The target is a glyoxalase from Flavobacteriales: MLTQQNKSAKFGIFITLAGNCKEAFTFYQSCFGGELSFEILEMPLNQYPNKPVISGSLISERIVLHGSDLVHDEGYQKGNHLAIYFPCLNISERYRLIIQLVGDIKEPSLETKKQRLIEITDLFGVRWILGLVHEK

The starting antibody Fv, numbered sequentially along its heavy (HC) and light (LC) chains: VH: QVQLVQSGAEVKKPGASVKVSCKASGYTLTGPFAHWVRQAPGQGLEWMGRINIFGSNIKYAPRLQDRVTMTRDTSTSTVYMELSSLRSEDTAVYYCARVNLFLLAIEYWGQGTTVTVSS VL: DVVMTQSPLSLPVTLGQPASISCKSSQSLLNTYDINPLNWFQQRPGQSPRRLIYEASNRDSGVPDRFSGSGSGTDFTLKISRVEAEDVGVYYCMQDRVIPYTFGQGTRLEIK

Co-folded model of the target and the binder:
């Protein structure tokens, strides 16, 4: 029996990766929960030691991410123009998420705890801006 | 449900090395840190180290840092602990442990691996 | 290293009676988020440890409500309101604030 997928349009963030999309999205699942889906090129390419991801997604309650290894032949460039905004429910969730995304357990300073917005770069070089839901 | 399955018991001579594996099976939704903890016969628990399974962040107990090496293989959901220059006091049950997805505290434990060091 | 000191180390208890285990740390565990990274584990004979309490006072899923944790800073307590036969084993506190992470010596709970 075929199940018909919901066809409503959804906004998402697209992350360009360079051969490690499957590892990166497995990591994001460990941070946010949710469901992974990958469409994989079944043959390796010379520039990628593993089979590259044609299209990948993480769909969770709080975030939807999409990505691919195959968007740019020349690779990606990191800039400071964009970051993913994530409004954390409270300070405790933000602390936990910082540790998970950075991949290291470090207590922040009291000044960092009080910041409205906290910028981090995760293990895969993606920039995040972490806020609080009820910030005034 | 998370299951952590460790490699089997080992008997070693002093001066040798042992490598213990720990595979997460059936379900992969745990947090990013794996720990190794050991327990000598009739003794308490000793933390050996922590590894981030998605990155290179590894922290070792200072007493063991010269002899312990922790590695991981994300393609097989497996972490490893290698202890070199074994001594009789390294005789212990070695546990792997993983943190909860939404917490940073140890929640899940492997079944333990008995390592016996005898001449 | 943060030293975790449990007392008593041996705890014979009559079935149905309360039990209390103290855990003291050599320095405050209260972090900048007002959380105490202090855990309690139960190890039944021949088994792997099992988490009972995390962050000093939060009971893990599936742990009976007769178990409770309390305390802050340097002084922590695990209480069992009514000891049952299945509670026999060794209880460990553990701090996970400061590397190396450290355990108390263990408290062996036995039925009289």

All structures and binding effects here come from computation rather than measurement.

Q: LC Y33 rests against the target's I91, Y95, P108 and K113 (residues without HC or LC are always the target's). True or false: LC Y33W would cost some predicted binding.

A: False; predicted binding improves, and this variant becomes the template. Tryptophan keeps those contacts, reaches I98 and T112, and hydrogen-bonds to the backbone of P108 and S109. Its larger ring probably fills this partly hydrophobic patch better.

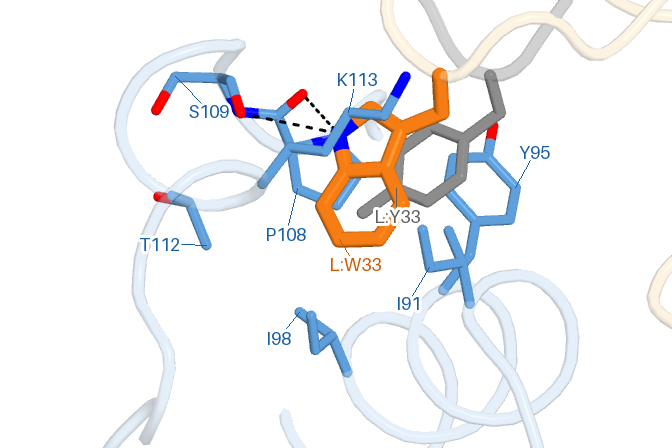
LC Y33W, old side chain gray and new orange, with target residues including Y95, I98 and T112 in blue. The close-ups each come from a single predicted structure, whose polar contacts are dashed; a bond that most other predictions lack is treated as absent in the text.

Q: Consider HC P32D/F33K/F102Y/L103E. The proline touches Q100, HC F33 covers I99 and G103 through I105, HC F102 meets R96, and the leucine grazes R96 and Q100. Does predicted binding rise, fall or hold?

A: It falls sharply, and no reliable binding arrangement emerges. Placing charges at largely nonpolar contacts is a plausible cause, though no single substitution can be blamed.

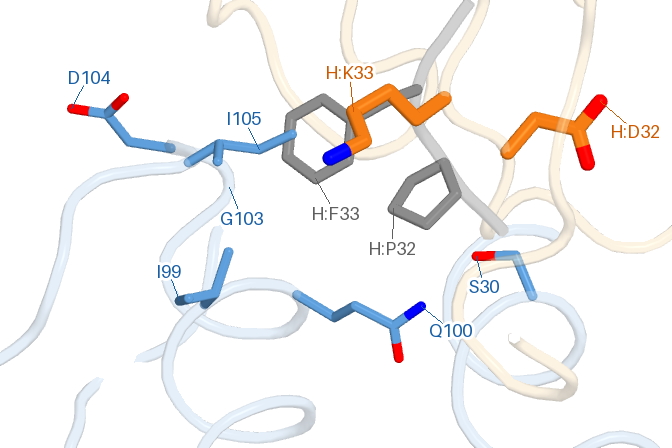
HC P32D/F33K overlaid on the template's pose, near I99, Q100 and I105.

Q: HC N57 hydrogen-bonds to D104, HC F102 lies against R96, and LC T32 hydrogen-bonds to E107. Does HC N57S/F102G with LC T32D raise predicted binding?

A: It does, and all three substitutions enter the template. Serine still bonds to D104, glycine keeps a backbone bond to R96, and aspartate contacts L110 and K113. LC E55 gains a salt bridge to R96, perhaps because removing the phenyl ring makes room.

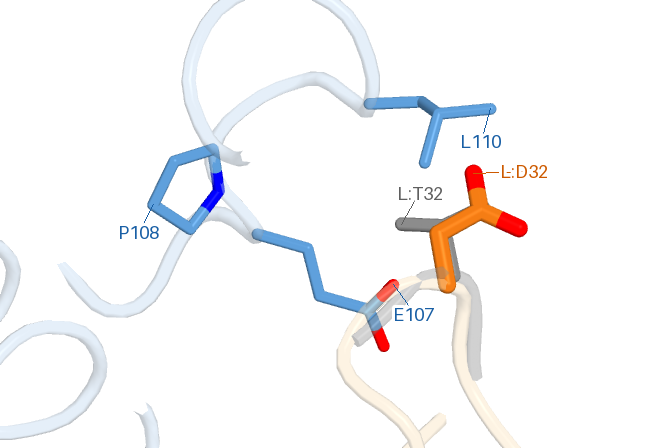
LC T32D beside E107, P108 and L110.

Q: LC W33 contacts I91, Y95, I98, P108, T112 and K113. True or false: the reversion LC W33Y would cost predicted binding.

A: True, so the template keeps tryptophan. Tyrosine adds hydrogen bonds to S92 and S109 but loses I98 and T112, suggesting that packing matters more here.

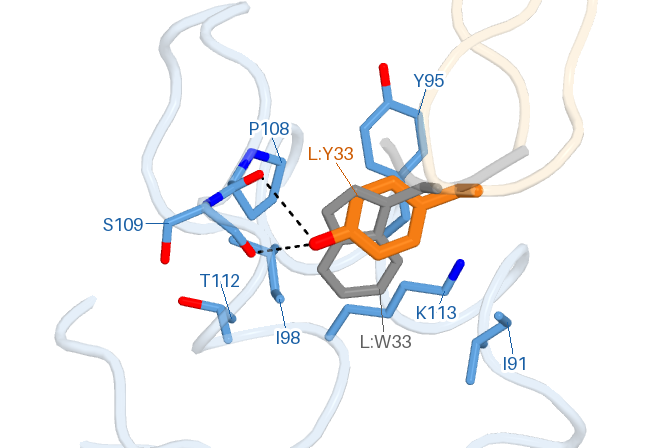
LC W33Y among Y95, I98, P108 and T112.

Q: Consider HC G55S/G102A with LC Y101F. HC G55 brushes L123, the HC G102 backbone bonds to R96, and LC Y101 skims I105. Does this raise, lower or preserve computed binding?

A: It lowers it. Serine bonds to D104, alanine meets C31 and Q100, and phenylalanine has no lasting contact. HC F33 loses I99 and D104, which may outweigh the gains.

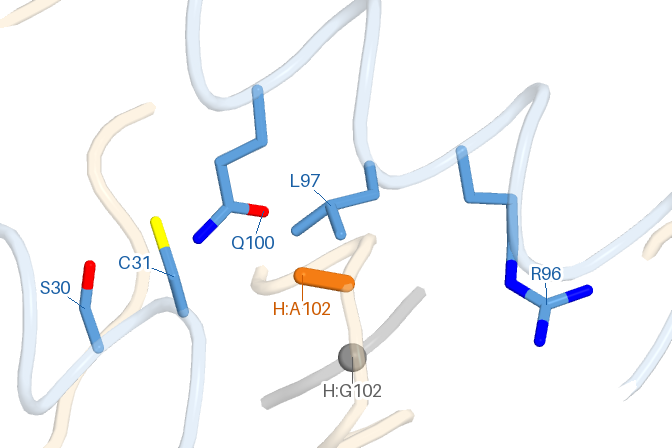
HC G102A near C31, R96 and Q100.

Q: HC T28 makes no consistent contact with the target. Does HC T28S raise predicted binding?

A: It doesn't; the prediction is about level, and the template stands. Serine also stays clear, so the missing methyl group probably matters little.

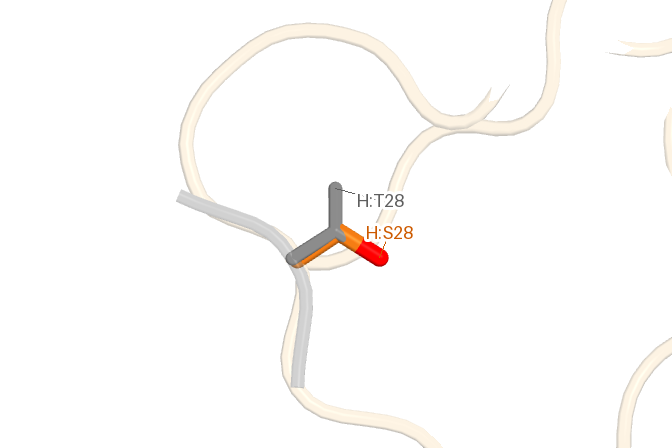
HC T28S, with no target residue close enough to show.

Q: HC F54 sits on T26, F27 and S30, while HC G55 and LC Y101 graze L123 and I105, respectively. True or false: HC F54M/G55K with LC Y101N would cost modelled binding.

A: True. Methionine touches F27 and F124, lysine bonds to the V102 backbone, and asparagine finds no stable partner. The antibody shifts and the salt bridge from HC R50 to D104 breaks, possibly contributing to the loss.

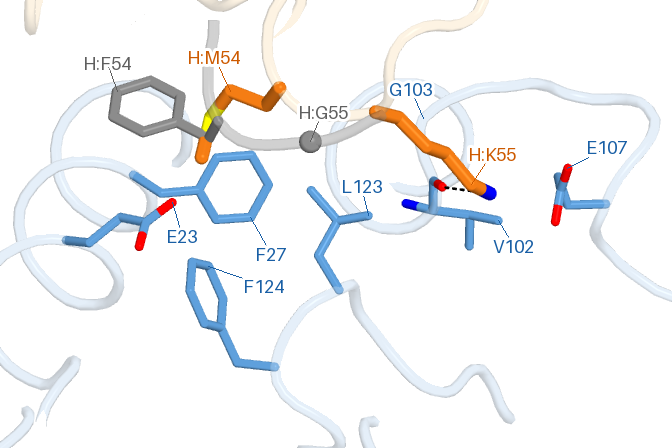
HC F54M/G55K near F27, V102, L123 and F124.

Q: Consider HC G102S/L103D with LC W33Y. Both HC residues contact R96, the leucine's backbone bonds to Q100, and the tryptophan fills the patch around Y95. What happens to predicted binding?

A: It drops steeply, leaving no dependable model of the complex. Tyrosine was already unfavorable alone, and exchanging leucine for a charge may add to the cost.

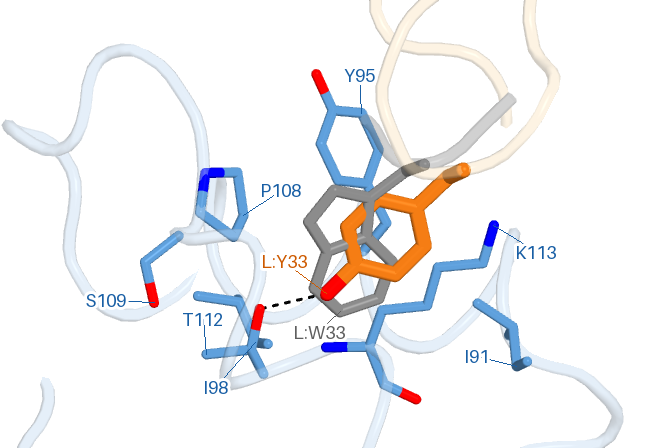
LC W33Y beside I91, Y95, I98 and K113.

Q: HC L29 touches Q29, HC S57 bonds to D104, LC W33 lies against Y95 and its neighbors, and LC R97 pairs with E107. Does HC L29N/S57G with LC W33Q/R97G raise predicted binding?

A: It doesn't; it lowers it greatly, and the antibody cannot be placed with confidence. Giving up a large ring, a salt bridge and a hydroxyl together probably removes too much support.

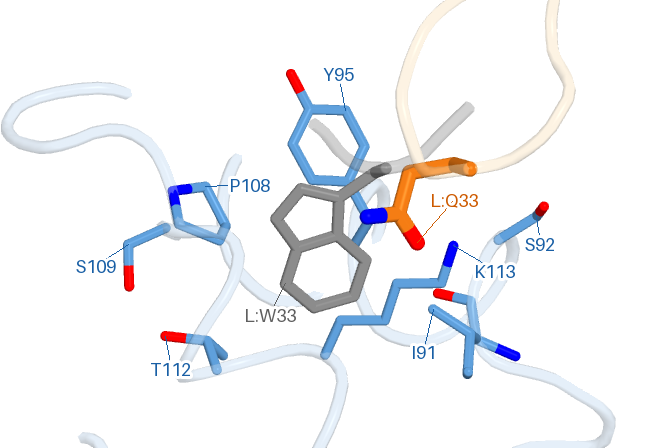
LC W33Q near I91, Y95 and P108.

Q: HC F33 covers I99, G103, D104 and I105. True or false: HC F33L would cost predicted binding.

A: True, and the loss is large. Leucine retains only I105, the antibody moves, and HC R50 and HC S57 lose their bonds to D104. Hydrophobicity alone seems insufficient; the broad, flat ring may hold this region in position.

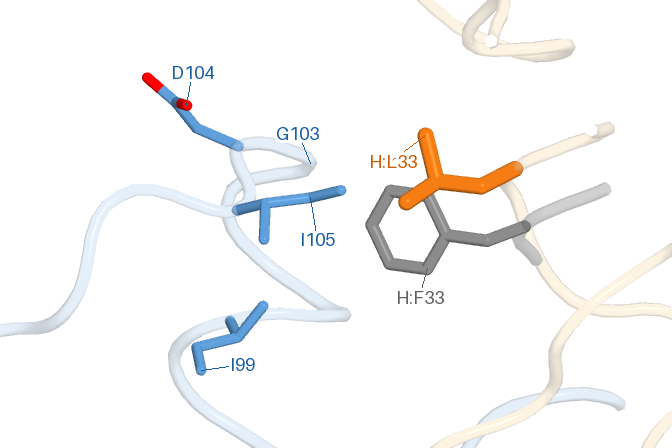
HC F33L with I99, G103, D104 and I105.

Q: Consider HC G31T/R50W/F54M with LC W33S. The glycine brushes S30, the arginine pairs with D104, the phenylalanine covers T26, F27 and S30, and the tryptophan occupies the Y95 patch. Is modelled binding raised, lowered or preserved?

A: Lowered severely, with no trustworthy pose to inspect. Losing aromatic packing at two separate sites, along with a salt bridge, is a likely reason.

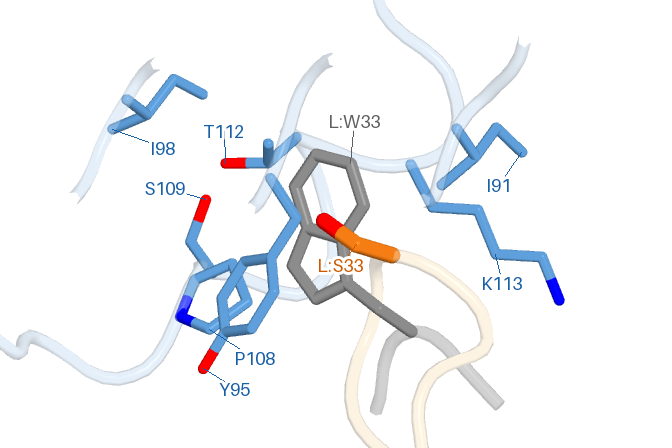
LC W33S facing Y95, I98, P108 and K113.

Q: HC R50 contacts D104 and I105, HC L104 rests on Y95, R96 and I99, and LC N31 bonds to Y95 and touches E107. Does HC R50K/L104N with LC N31Y raise computed binding?

A: No, it lowers it. Tyrosine lies against E107 and P108, but the antibody shifts and neither new HC residue holds a contact. Polar asparagine is probably a poor match for the surface leucine covered.

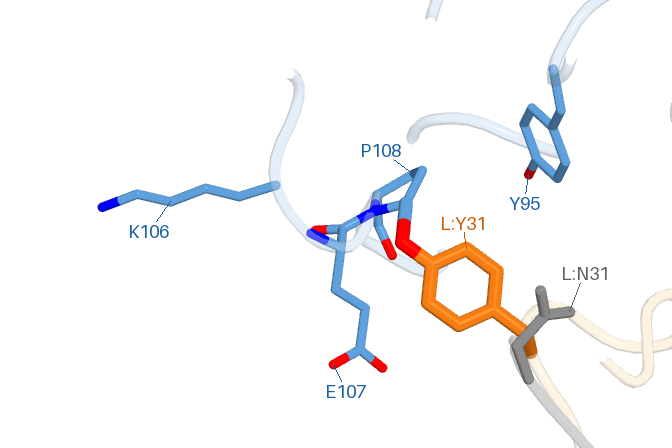
LC N31Y near Y95, E107 and P108.

Q: HC L103 contacts R96 and Q100, LC D32 meets L110 and K113, and LC W33 spans the Y95 patch. True or false: HC L103D with LC D32S/W33Y would cost predicted binding.

A: True, by a wide margin. Serine bonds to the P108 backbone, but tyrosine again misses I98 and T112, and the new aspartate hardly reaches R96 despite its opposite charge. Reduced packing on both chains may be responsible.

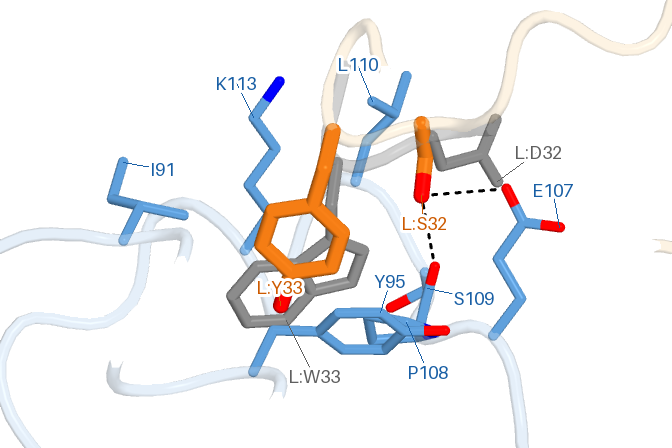
LC D32S/W33Y beside Y95, P108, L110 and K113.

Q: Consider HC N52V, which replaces an asparagine hydrogen-bonded to the G103 backbone. Does predicted binding rise, fall or hold?

A: It falls a long way. Valine still touches G103, but its side chain cannot hydrogen-bond. Little else changes, so an unsatisfied backbone group on the target is the likely penalty.

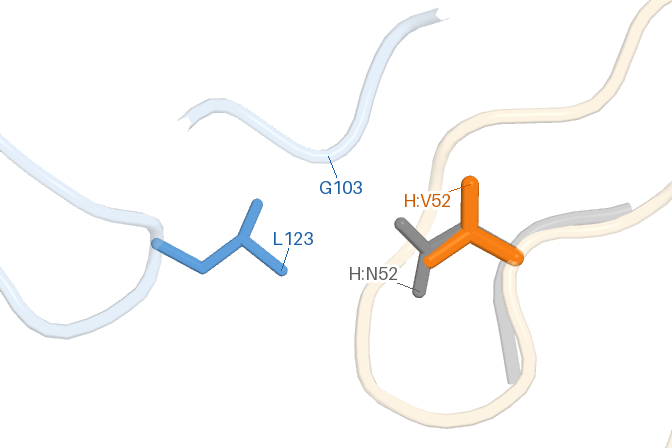
HC N52V next to G103 and L123.

Q: HC G31 skims S30, HC P32 leans on Q100, and HC L103 contacts R96 and Q100. Does HC G31Y/P32M/L103N raise modelled binding?

A: It doesn't; the variant fares far worse and yields no reliable complex, so contacts cannot explain the result. Replacing both glycine and proline could reshape the first HC binding loop.

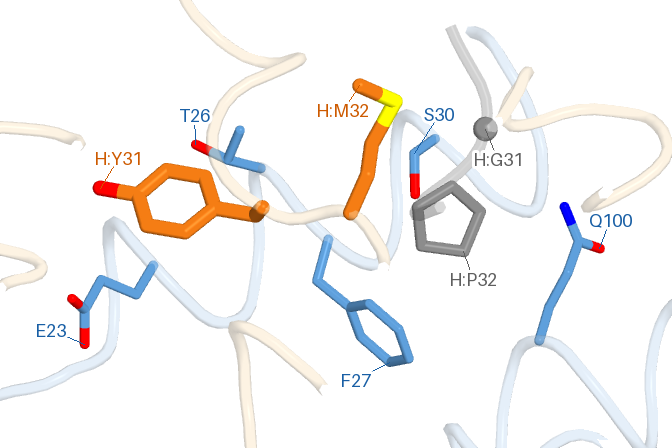
HC G31Y/P32M near T26, F27, S30 and Q100.

Q: HC T28 has no regular partner, HC T30 grazes S30, HC L101 touches S30 and G33, and the HC G102 backbone bonds to R96. True or false: HC T28S/T30L/L101Y/G102R would cost predicted binding.

A: False; it gains predicted binding and becomes the template. Tyrosine spreads across S30, C31, F32 and G33, and its backbone bonds to R96 and Q100. Arginine keeps the backbone bond to R96 and adds a salt bridge to E61. Serine and leucine make only glancing contact. The wider packing and new charge pair plausibly help, though neither is tested alone.

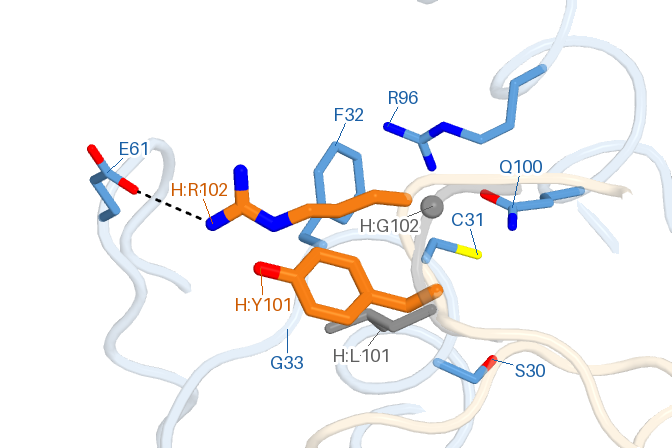
HC L101Y/G102R with S30, F32, E61, R96 and Q100.

Q: Which design is best overall?

A: The template carrying HC T28S/T30L/N57S/L101Y/F102R and LC T32D/Y33W, which has a confidently modelled interface and is predicted to bind far better than the start: VH: QVQLVQSGAEVKKPGASVKVSCKASGYSLLGPFAHWVRQAPGQGLEWMGRINIFGSSIKYAPRLQDRVTMTRDTSTSTVYMELSSLRSEDTAVYYCARVNYRLLAIEYWGQGTTVTVSS VL: DVVMTQSPLSLPVTLGQPASISCKSSQSLLNDWDINPLNWFQQRPGQSPRRLIYEASNRDSGVPDRFSGSGSGTDFTLKISRVEAEDVGVYYCMQDRVIPYTFGQGTRLEIK

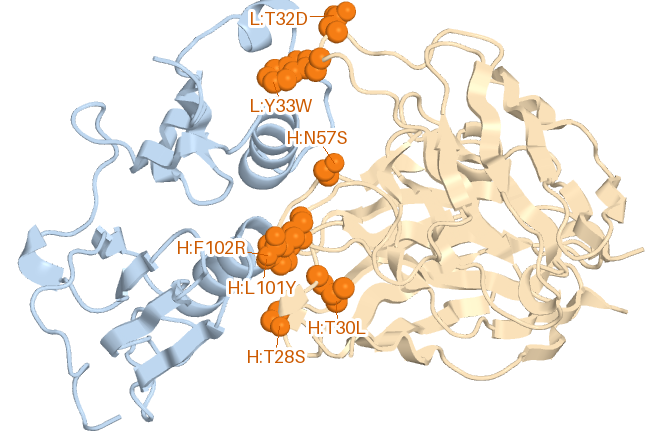
The final complex, target pale blue and antibody pale orange, with side chains that differ from the start as orange spheres.

Q: What does this target want from a binder?

A: The predictions most clearly favor three residues tested by single substitutions: LC W33 for the patch around Y95 and I98, aromatic HC F33 over I99 and I105, and HC N52 for its hydrogen bond to G103.

With less direct support, they favor rings at HC 54 and HC 101 around S30, leucine at HC 104, and a small hydrogen-bonding residue at HC 57 facing D104. Complementary charges complete the interface: HC R102 with E61, LC R97 with E107, and LC D34 with K113.

They argue against shrinking the ring at position 33 of either chain or putting a nonpolar side chain at HC 52. Every variant that replaces HC P32 or HC R50, or makes HC L103 polar, also loses predicted binding, although always alongside other substitutions.